Designing an antibody Fv against the YozE SAM-like fold

Our target was the YozE SAM-like fold from Tissierella praeacuta.

Target sequence: MMSNFLDWLSKSRIKNMDTIKGDFARDILRDRNFPNTDDKDEIYQYIKSQLRKHNHPESFSEFTSLYRYYLKVTNNK

Starting Fv, numbered sequentially along each chain: VH: EVQLQQSGAEVVRSGASVKLSCTASGFTLSEYIIHWVKQRPEKGLEWIGWIYNGGSKDYVPKFQGKATMTADTSSNTAYLQLSSLTSEDTAVYYCNARYSSRGFFKDYWGQGTLVTVSA VL: DIVMTQSQKFMSTSVGDRVSITCKASQNINKYVAWYQQKPGQSPKLMIYSASKRYTGVPDRFTGSGSGTDFTLTISNMQSEDLADYFCQQYYSSLRTFGAGTKLELK

Every structure here was computed, and every verdict rests on prediction rather than on a measured affinity.

We began with VH S100T. Binder residues will carry a VH or VL label, and the rest are the target's. VH Ser100, in CDR-H3, lay against Asp23 and hydrogen-bonded to Arg30 through the backbone. Introducing threonine kept the predicted affinity about the same, so the baseline, our best design so far, stood. Threonine still touched Asp23, but the Arg30 bond disappeared, as did the salt bridges from VH Arg98 to Asp18 and Asp23.

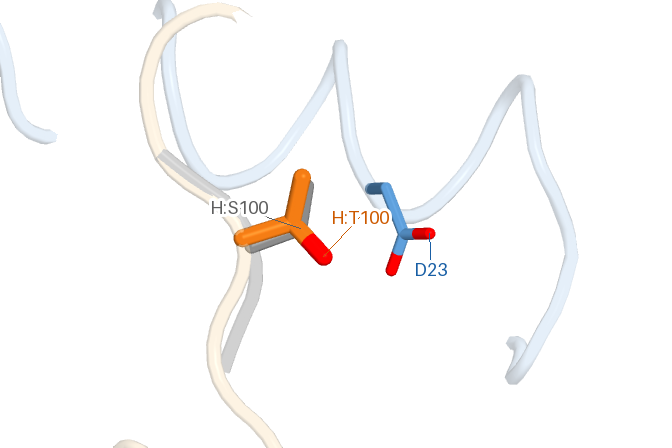
VH S100T beside Asp23, with the old side chain gray, the new one orange and the target's residues blue. Here and below, any dashes link polar atoms that lie close in one sampled model; the text follows the consensus of the predictions, so the two can differ.

Next we evaluated VH Y52D/F104L. The CDR-H2 tyrosine had rested on Asn16 and Arg26, and the CDR-H3 phenylalanine on His56. This mutant was predicted to bind far more weakly than the baseline. It yielded no reliable pose, so although losing aromatic surface was a plausible cause, neither mutation could be singled out.

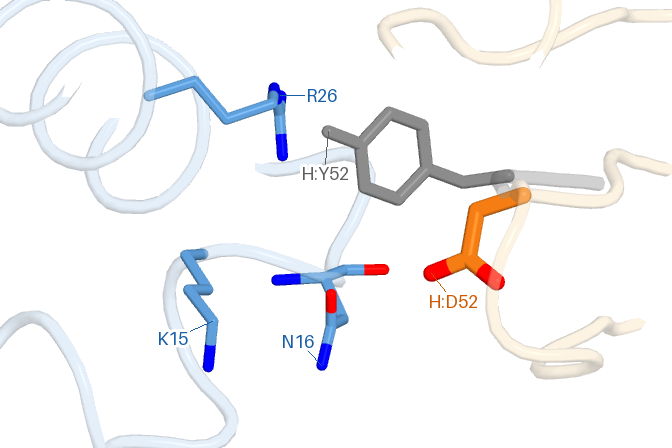
VH Y52D, laid onto the earlier design's pose, near Lys15, Asn16 and Arg26.

In VH G103D with VL S94K, the glycine had made a backbone hydrogen bond to His56, and the CDR-L3 serine had touched Asp18. The modelled interaction lost a great deal of strength. The aspartate bonded to His54 instead, and the lysine lay on Met17 and Thr19. VH Ser100 lost its bond to Arg30, and VH Arg102 its salt bridge to Asp31. Replacing the flexible glycine may have distorted CDR-H3, though the lysine could also have contributed.

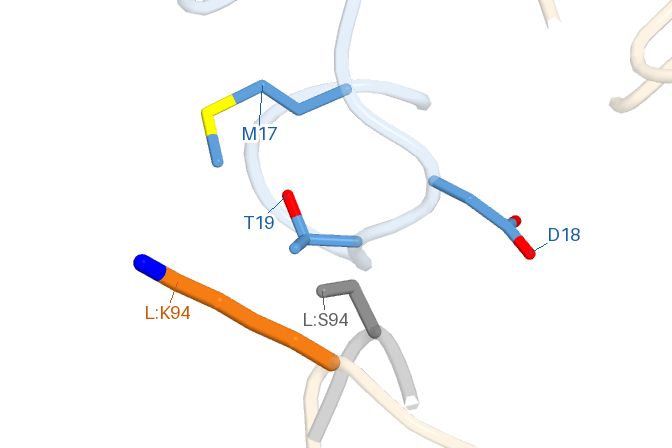
VL S94K among Met17, Asp18 and Thr19.

Then came VH I33H/H35E with VL K31N. In CDR-H1, the isoleucine had contacted Asp18 and Arg26 and the histidine had hydrogen-bonded to Asp18, while the CDR-L1 lysine had touched Glu58. These mutations sharply lowered the predicted affinity. No trustworthy complex emerged. One suspect was the glutamate, which would have put a negative charge beside Asp18.

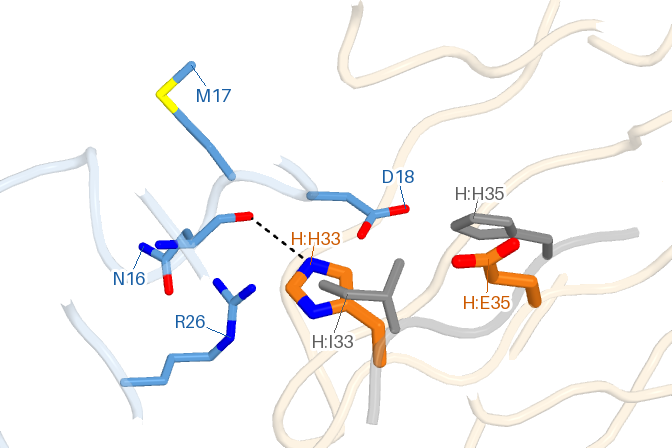
VH I33H/H35E near Asn16, Met17, Asp18 and Arg26.

We evaluated VH I33R/R102K, changing that same isoleucine and a CDR-H3 arginine that had formed salt bridges with Asp27 and Asp31 and touched His54. Binding was predicted to be much weaker. Again the pose was uncertain. Arginine at VH position 33 might have crowded or repelled Arg26, but its effect could not be separated from the lysine's.

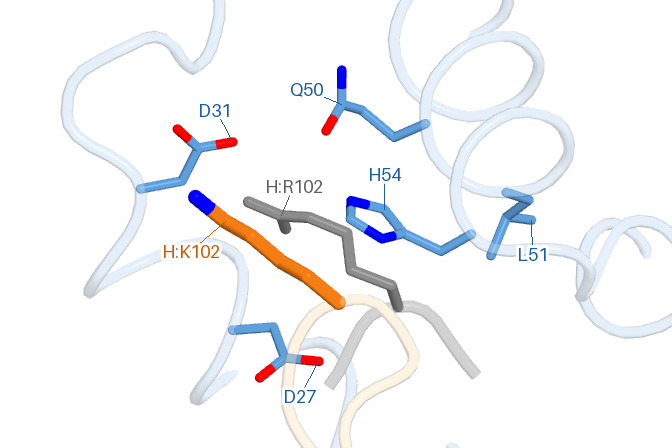
VH R102K near Asp27, Asp31, Gln50, Leu51 and His54.

VH Y99R with VL S93M replaced a tyrosine that had lain on Arg30 and hydrogen-bonded to it, and a serine with no lasting contact. The computed interaction gained strength, and this became the baseline. The arginine lay against Arg30 despite their like charges, and the methionine made no stable contact. VH Arg102 settled onto Asp31 and VL Ser94 bonded to the Asp18 backbone, while VH Ser100 lost its Arg30 bond. These contacts did not clearly explain the gain.

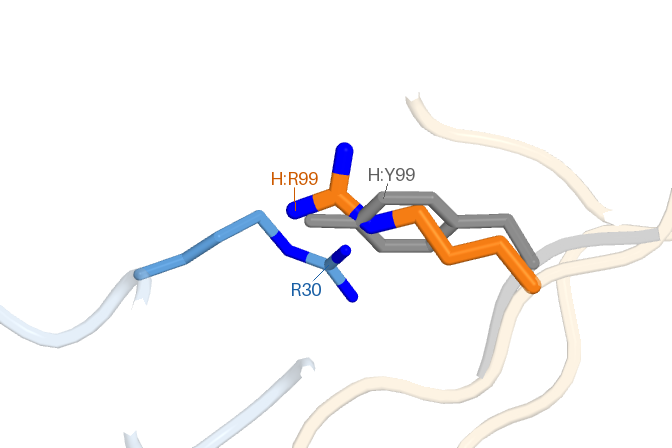
VH Y99R beside Arg30.

VH Y52K changed only the tyrosine resting on Asn16 and Arg26. Introducing lysine greatly lowered the predicted affinity. It reached Asn16 but not Arg26, and farther away VH Phe104 left His56 and VL Lys31 lost a salt bridge to Glu62. Arg26 probably preferred a flat ring to another positive charge.

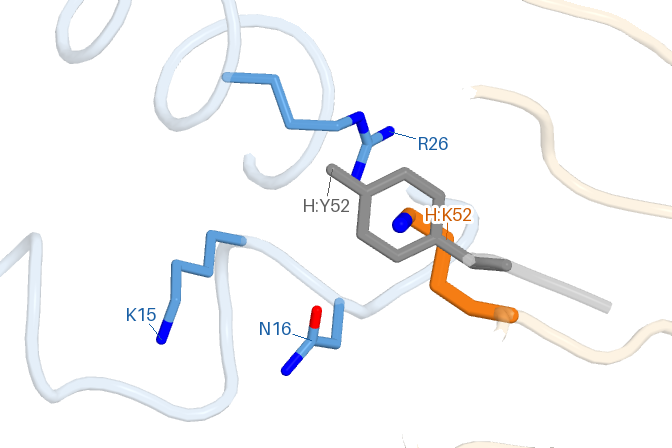
VH Y52K near Lys15, Asn16 and Arg26.

We then evaluated VH R102Y. Besides its salt bridges to Asp27 and Asp31, the arginine had touched His54 and bonded to Gln50. This mutant was predicted to bind more strongly and became the baseline. Tyrosine kept the backbone bond to Asp27, hydrogen-bonded to Asp31, and nestled against both aspartates, Phe24, Ile47, Gln50 and His54. VH Ser100 gained bonds to Asp27 and Arg30, although the VH Phe104 contact with His56 and the VL Lys31 bridge to Glu62 were lost. Filling this partly hydrophobic site between helices was apparently worth more than pairing charges.

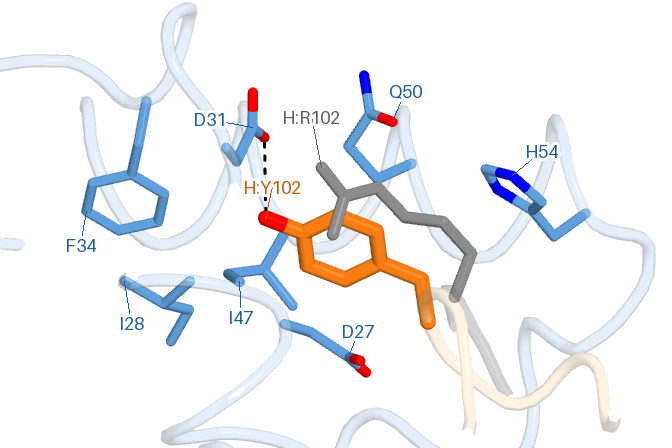
VH R102Y among Asp27, Ile28, Asp31, Phe34, Ile47, Gln50 and His54.

VL Y32F removed the hydroxyl from a CDR-L1 tyrosine that had leaned on Ile20 and Glu62 and hydrogen-bonded to the latter. The modelled interaction held its strength, and the baseline stayed. Phenylalanine covered the same residues, and VL Ser50 picked up a bond to Glu58. The ring seemed to matter more than its hydroxyl.

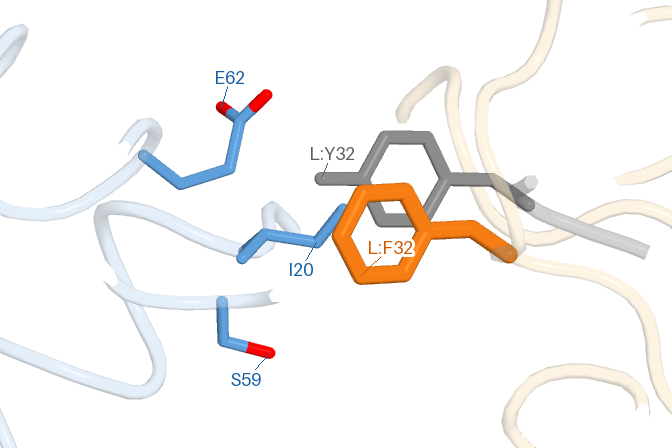
VL Y32F near Ile20, Ser59 and Glu62.

With VH S101D, we changed a serine that by then only grazed Asp27 and His54. Introducing aspartate left the predicted affinity much as it was, and it was not kept. It hydrogen-bonded to His54 but sat near the negative Asp27, effects that may have cancelled.

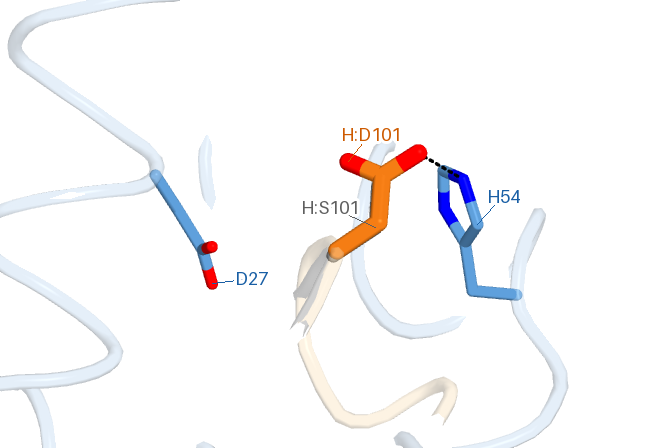
VH S101D with Asp27 and His54.

We evaluated VL R96K, at a CDR-L3 arginine paired with Asp18. This mutant was expected to bind about as strongly as the baseline, which we retained. Lysine kept the salt bridge and added a bond to the Asp18 backbone, while VH Arg98 lost its salt bridges and moved away from Arg26. Either positive side chain appeared to serve.

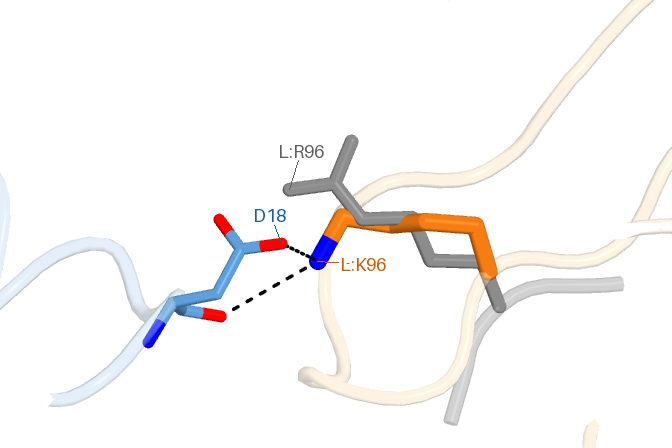
VL R96K beside Asp18.

In VH R98N with VL K31W, the arginine had bridged Asp18 and Asp23 while sitting near Arg26, and the lysine had no persistent contact in this baseline. The predicted interaction lost strength. Asparagine made no lasting contact, and tryptophan lay on Glu58. It was tempting to blame the missing salt bridges, but they had vanished harmlessly in other mutants, so the cause remained open.

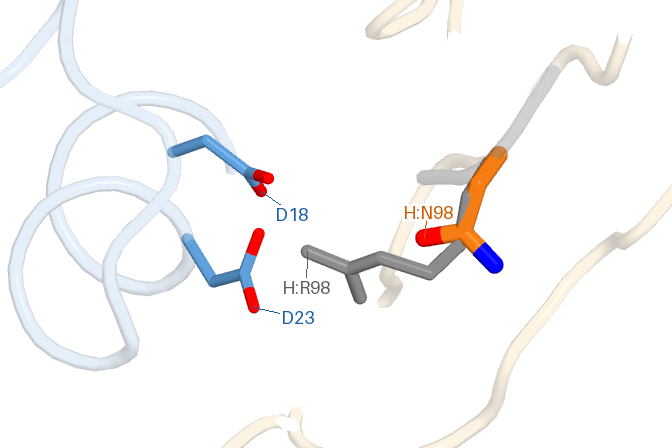
VH R98N near Asp18 and Asp23.

VH S100Y replaced the serine that now touched Asp23 and bonded to Asp27 and Arg30. Introducing tyrosine lowered the predicted affinity steeply. It kept the Asp23 and Arg30 contacts but lost the Asp27 bond, and VH Arg98 again lost its salt bridges, while VH Phe104 returned to His56. Since threonine had been tolerated, the ring was probably too bulky.

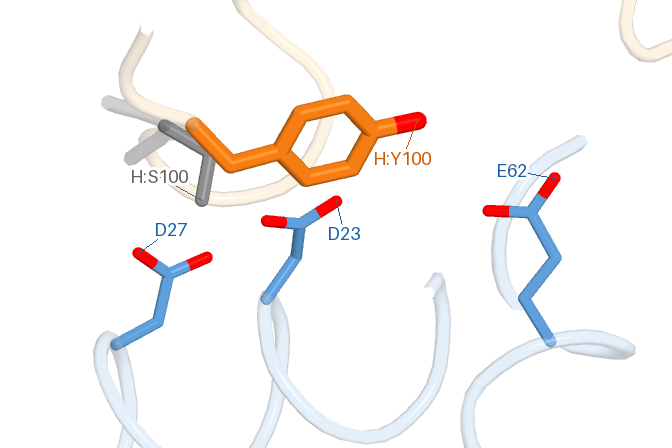
VH S100Y near Asp23, Asp27 and Glu62.

Next we evaluated VH S101N/F104T with VL R96K. The serine had skimmed Asp27 and His54, the phenylalanine had rested on His54, and the arginine had paired with Asp18. This mutant was predicted to bind more strongly, and all three mutations entered the baseline. Asparagine only brushed Asp27 and His54, and threonine His54 and His56. Lysine held the side chain and backbone of Asp18, and VH Arg98 gave up its salt bridges. Because VL R96K alone had been neutral, the gain presumably involved the VH mutations, though the contacts did not show how.

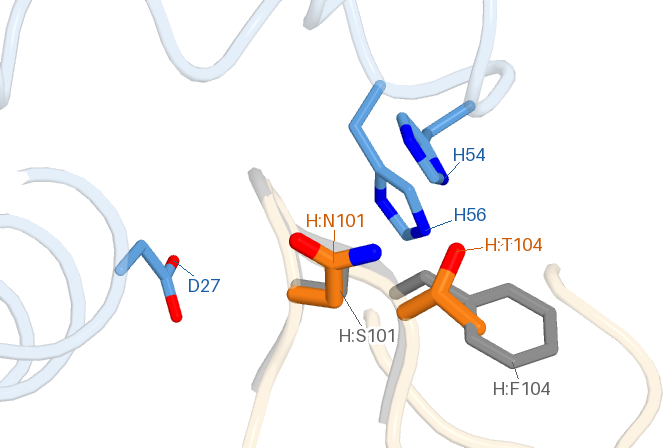
VH S101N/F104T near Asp27, His54 and His56.

VL S50R changed a CDR-L2 serine that scarcely reached His56. The computed interaction kept roughly the same strength, so the baseline stood. Yet arginine formed salt bridges with Glu58 and Glu62 and bonded to Ser59, while VL Tyr49 bonded to His56 and VL Ser94 touched Asp18. Perhaps the new polar contacts only repaid the cost of displacing water.

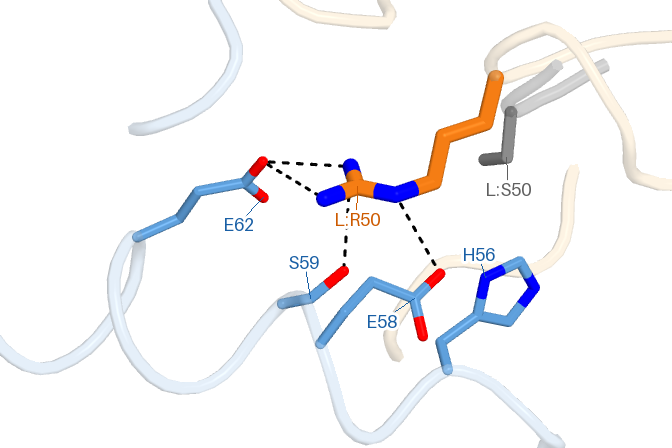
VL S50R among His56, Glu58, Ser59 and Glu62.

Then came VH S100T/Y102F with VL K31I. The serine had contacted Asp23, Asp27 and Arg30, the tyrosine had bonded to Asp27 and Asp31, and the lysine had now engaged Glu58 and Ser59. Together these mutations preserved the predicted affinity, and the baseline was unchanged. Threonine kept the serine's contacts. Phenylalanine lost the Asp31 bond but reached Phe24 and Ile28, and isoleucine merely rested on Glu58. New hydrogen bonds to His54, His56 and Ser59 from other binder residues may have compensated.

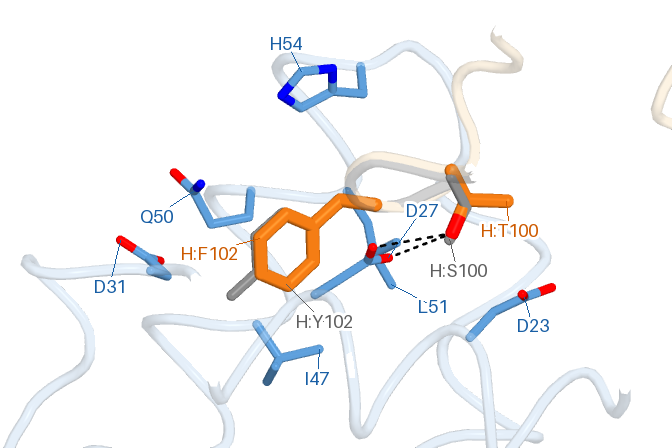
VH S100T/Y102F near Asp23, Asp27, Asp31, Ile47, Gln50, Leu51 and His54.

We evaluated VH Y52H/S100F, replacing the tyrosine on Asn16 and Arg26 and the serine contacting Asp23, Asp27 and Arg30. This mutant was predicted to bind more weakly. Histidine kept both of the tyrosine's partners and added a bond to Asn16. Phenylalanine lost the Asp27 bond, and VL Lys96 lost its bond to the Asp18 backbone. The earlier tyrosine result made bulk at VH position 100 the likelier cause, without clearing the histidine.

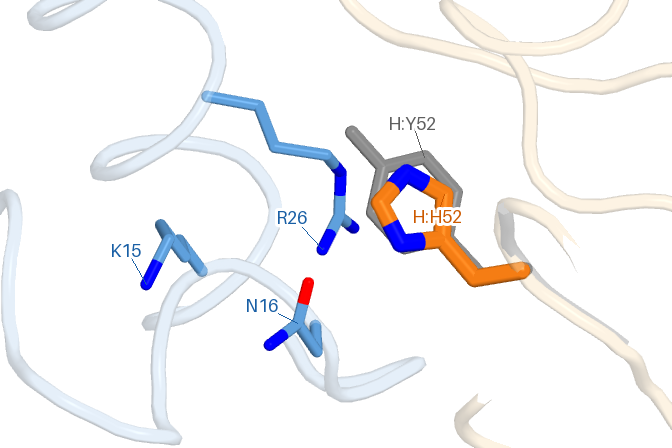
VH Y52H near Lys15, Asn16 and Arg26.

The best design overall therefore carried VH Y99R/S101N/R102Y/F104T and VL S93M/R96K. It was predicted to bind far better than the starting Fv, with a confidently modelled interface.

Final sequence: VH: EVQLQQSGAEVVRSGASVKLSCTASGFTLSEYIIHWVKQRPEKGLEWIGWIYNGGSKDYVPKFQGKATMTADTSSNTAYLQLSSLTSEDTAVYYCNARRSNYGTFKDYWGQGTLVTVSA VL: DIVMTQSQKFMSTSVGDRVSITCKASQNINKYVAWYQQKPGQSPKLMIYSASKRYTGVPDRFTGSGSGTDFTLTISNMQSEDLADYFCQQYYMSLKTFGAGTKLELK

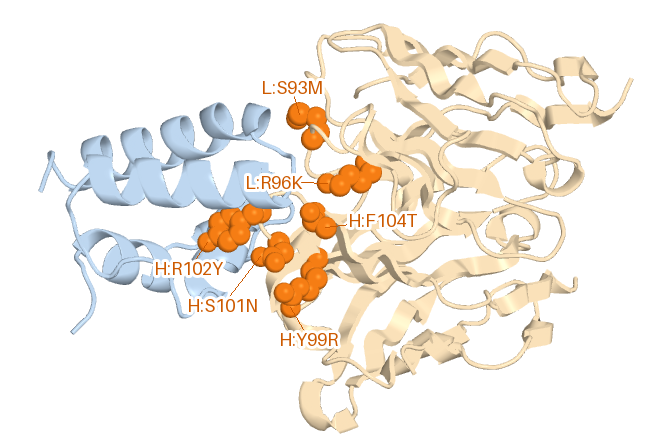
The final complex, with the target pale blue, the binder pale orange and the side chains that differed from the start as orange spheres.

So what did this target want? The predictions favored an aromatic ring at VH position 102, between Asp27, Asp31, Gln50 and His54, and a small hydroxyl side chain at VH position 100. They favored VH Tyr52 against Arg26, and accepted either tyrosine or phenylalanine at VL position 32, over Ile20. Asp18 was held by VH His35 and a positive side chain at VL position 96, with VH Ile33 and VH Trp50 alongside.

The predictions argued against bulky rings at VH position 100 and a charged replacement for VH Tyr52. They also suggested keeping VH Ile33, VH His35, VH Arg98 and VH Gly103, although these were only ever changed alongside other residues. Extra salt bridges to Glu58 and Glu62 brought no clear predicted benefit, and the one gain traceable to a single mutation came from trading salt bridges for a well-fitted ring.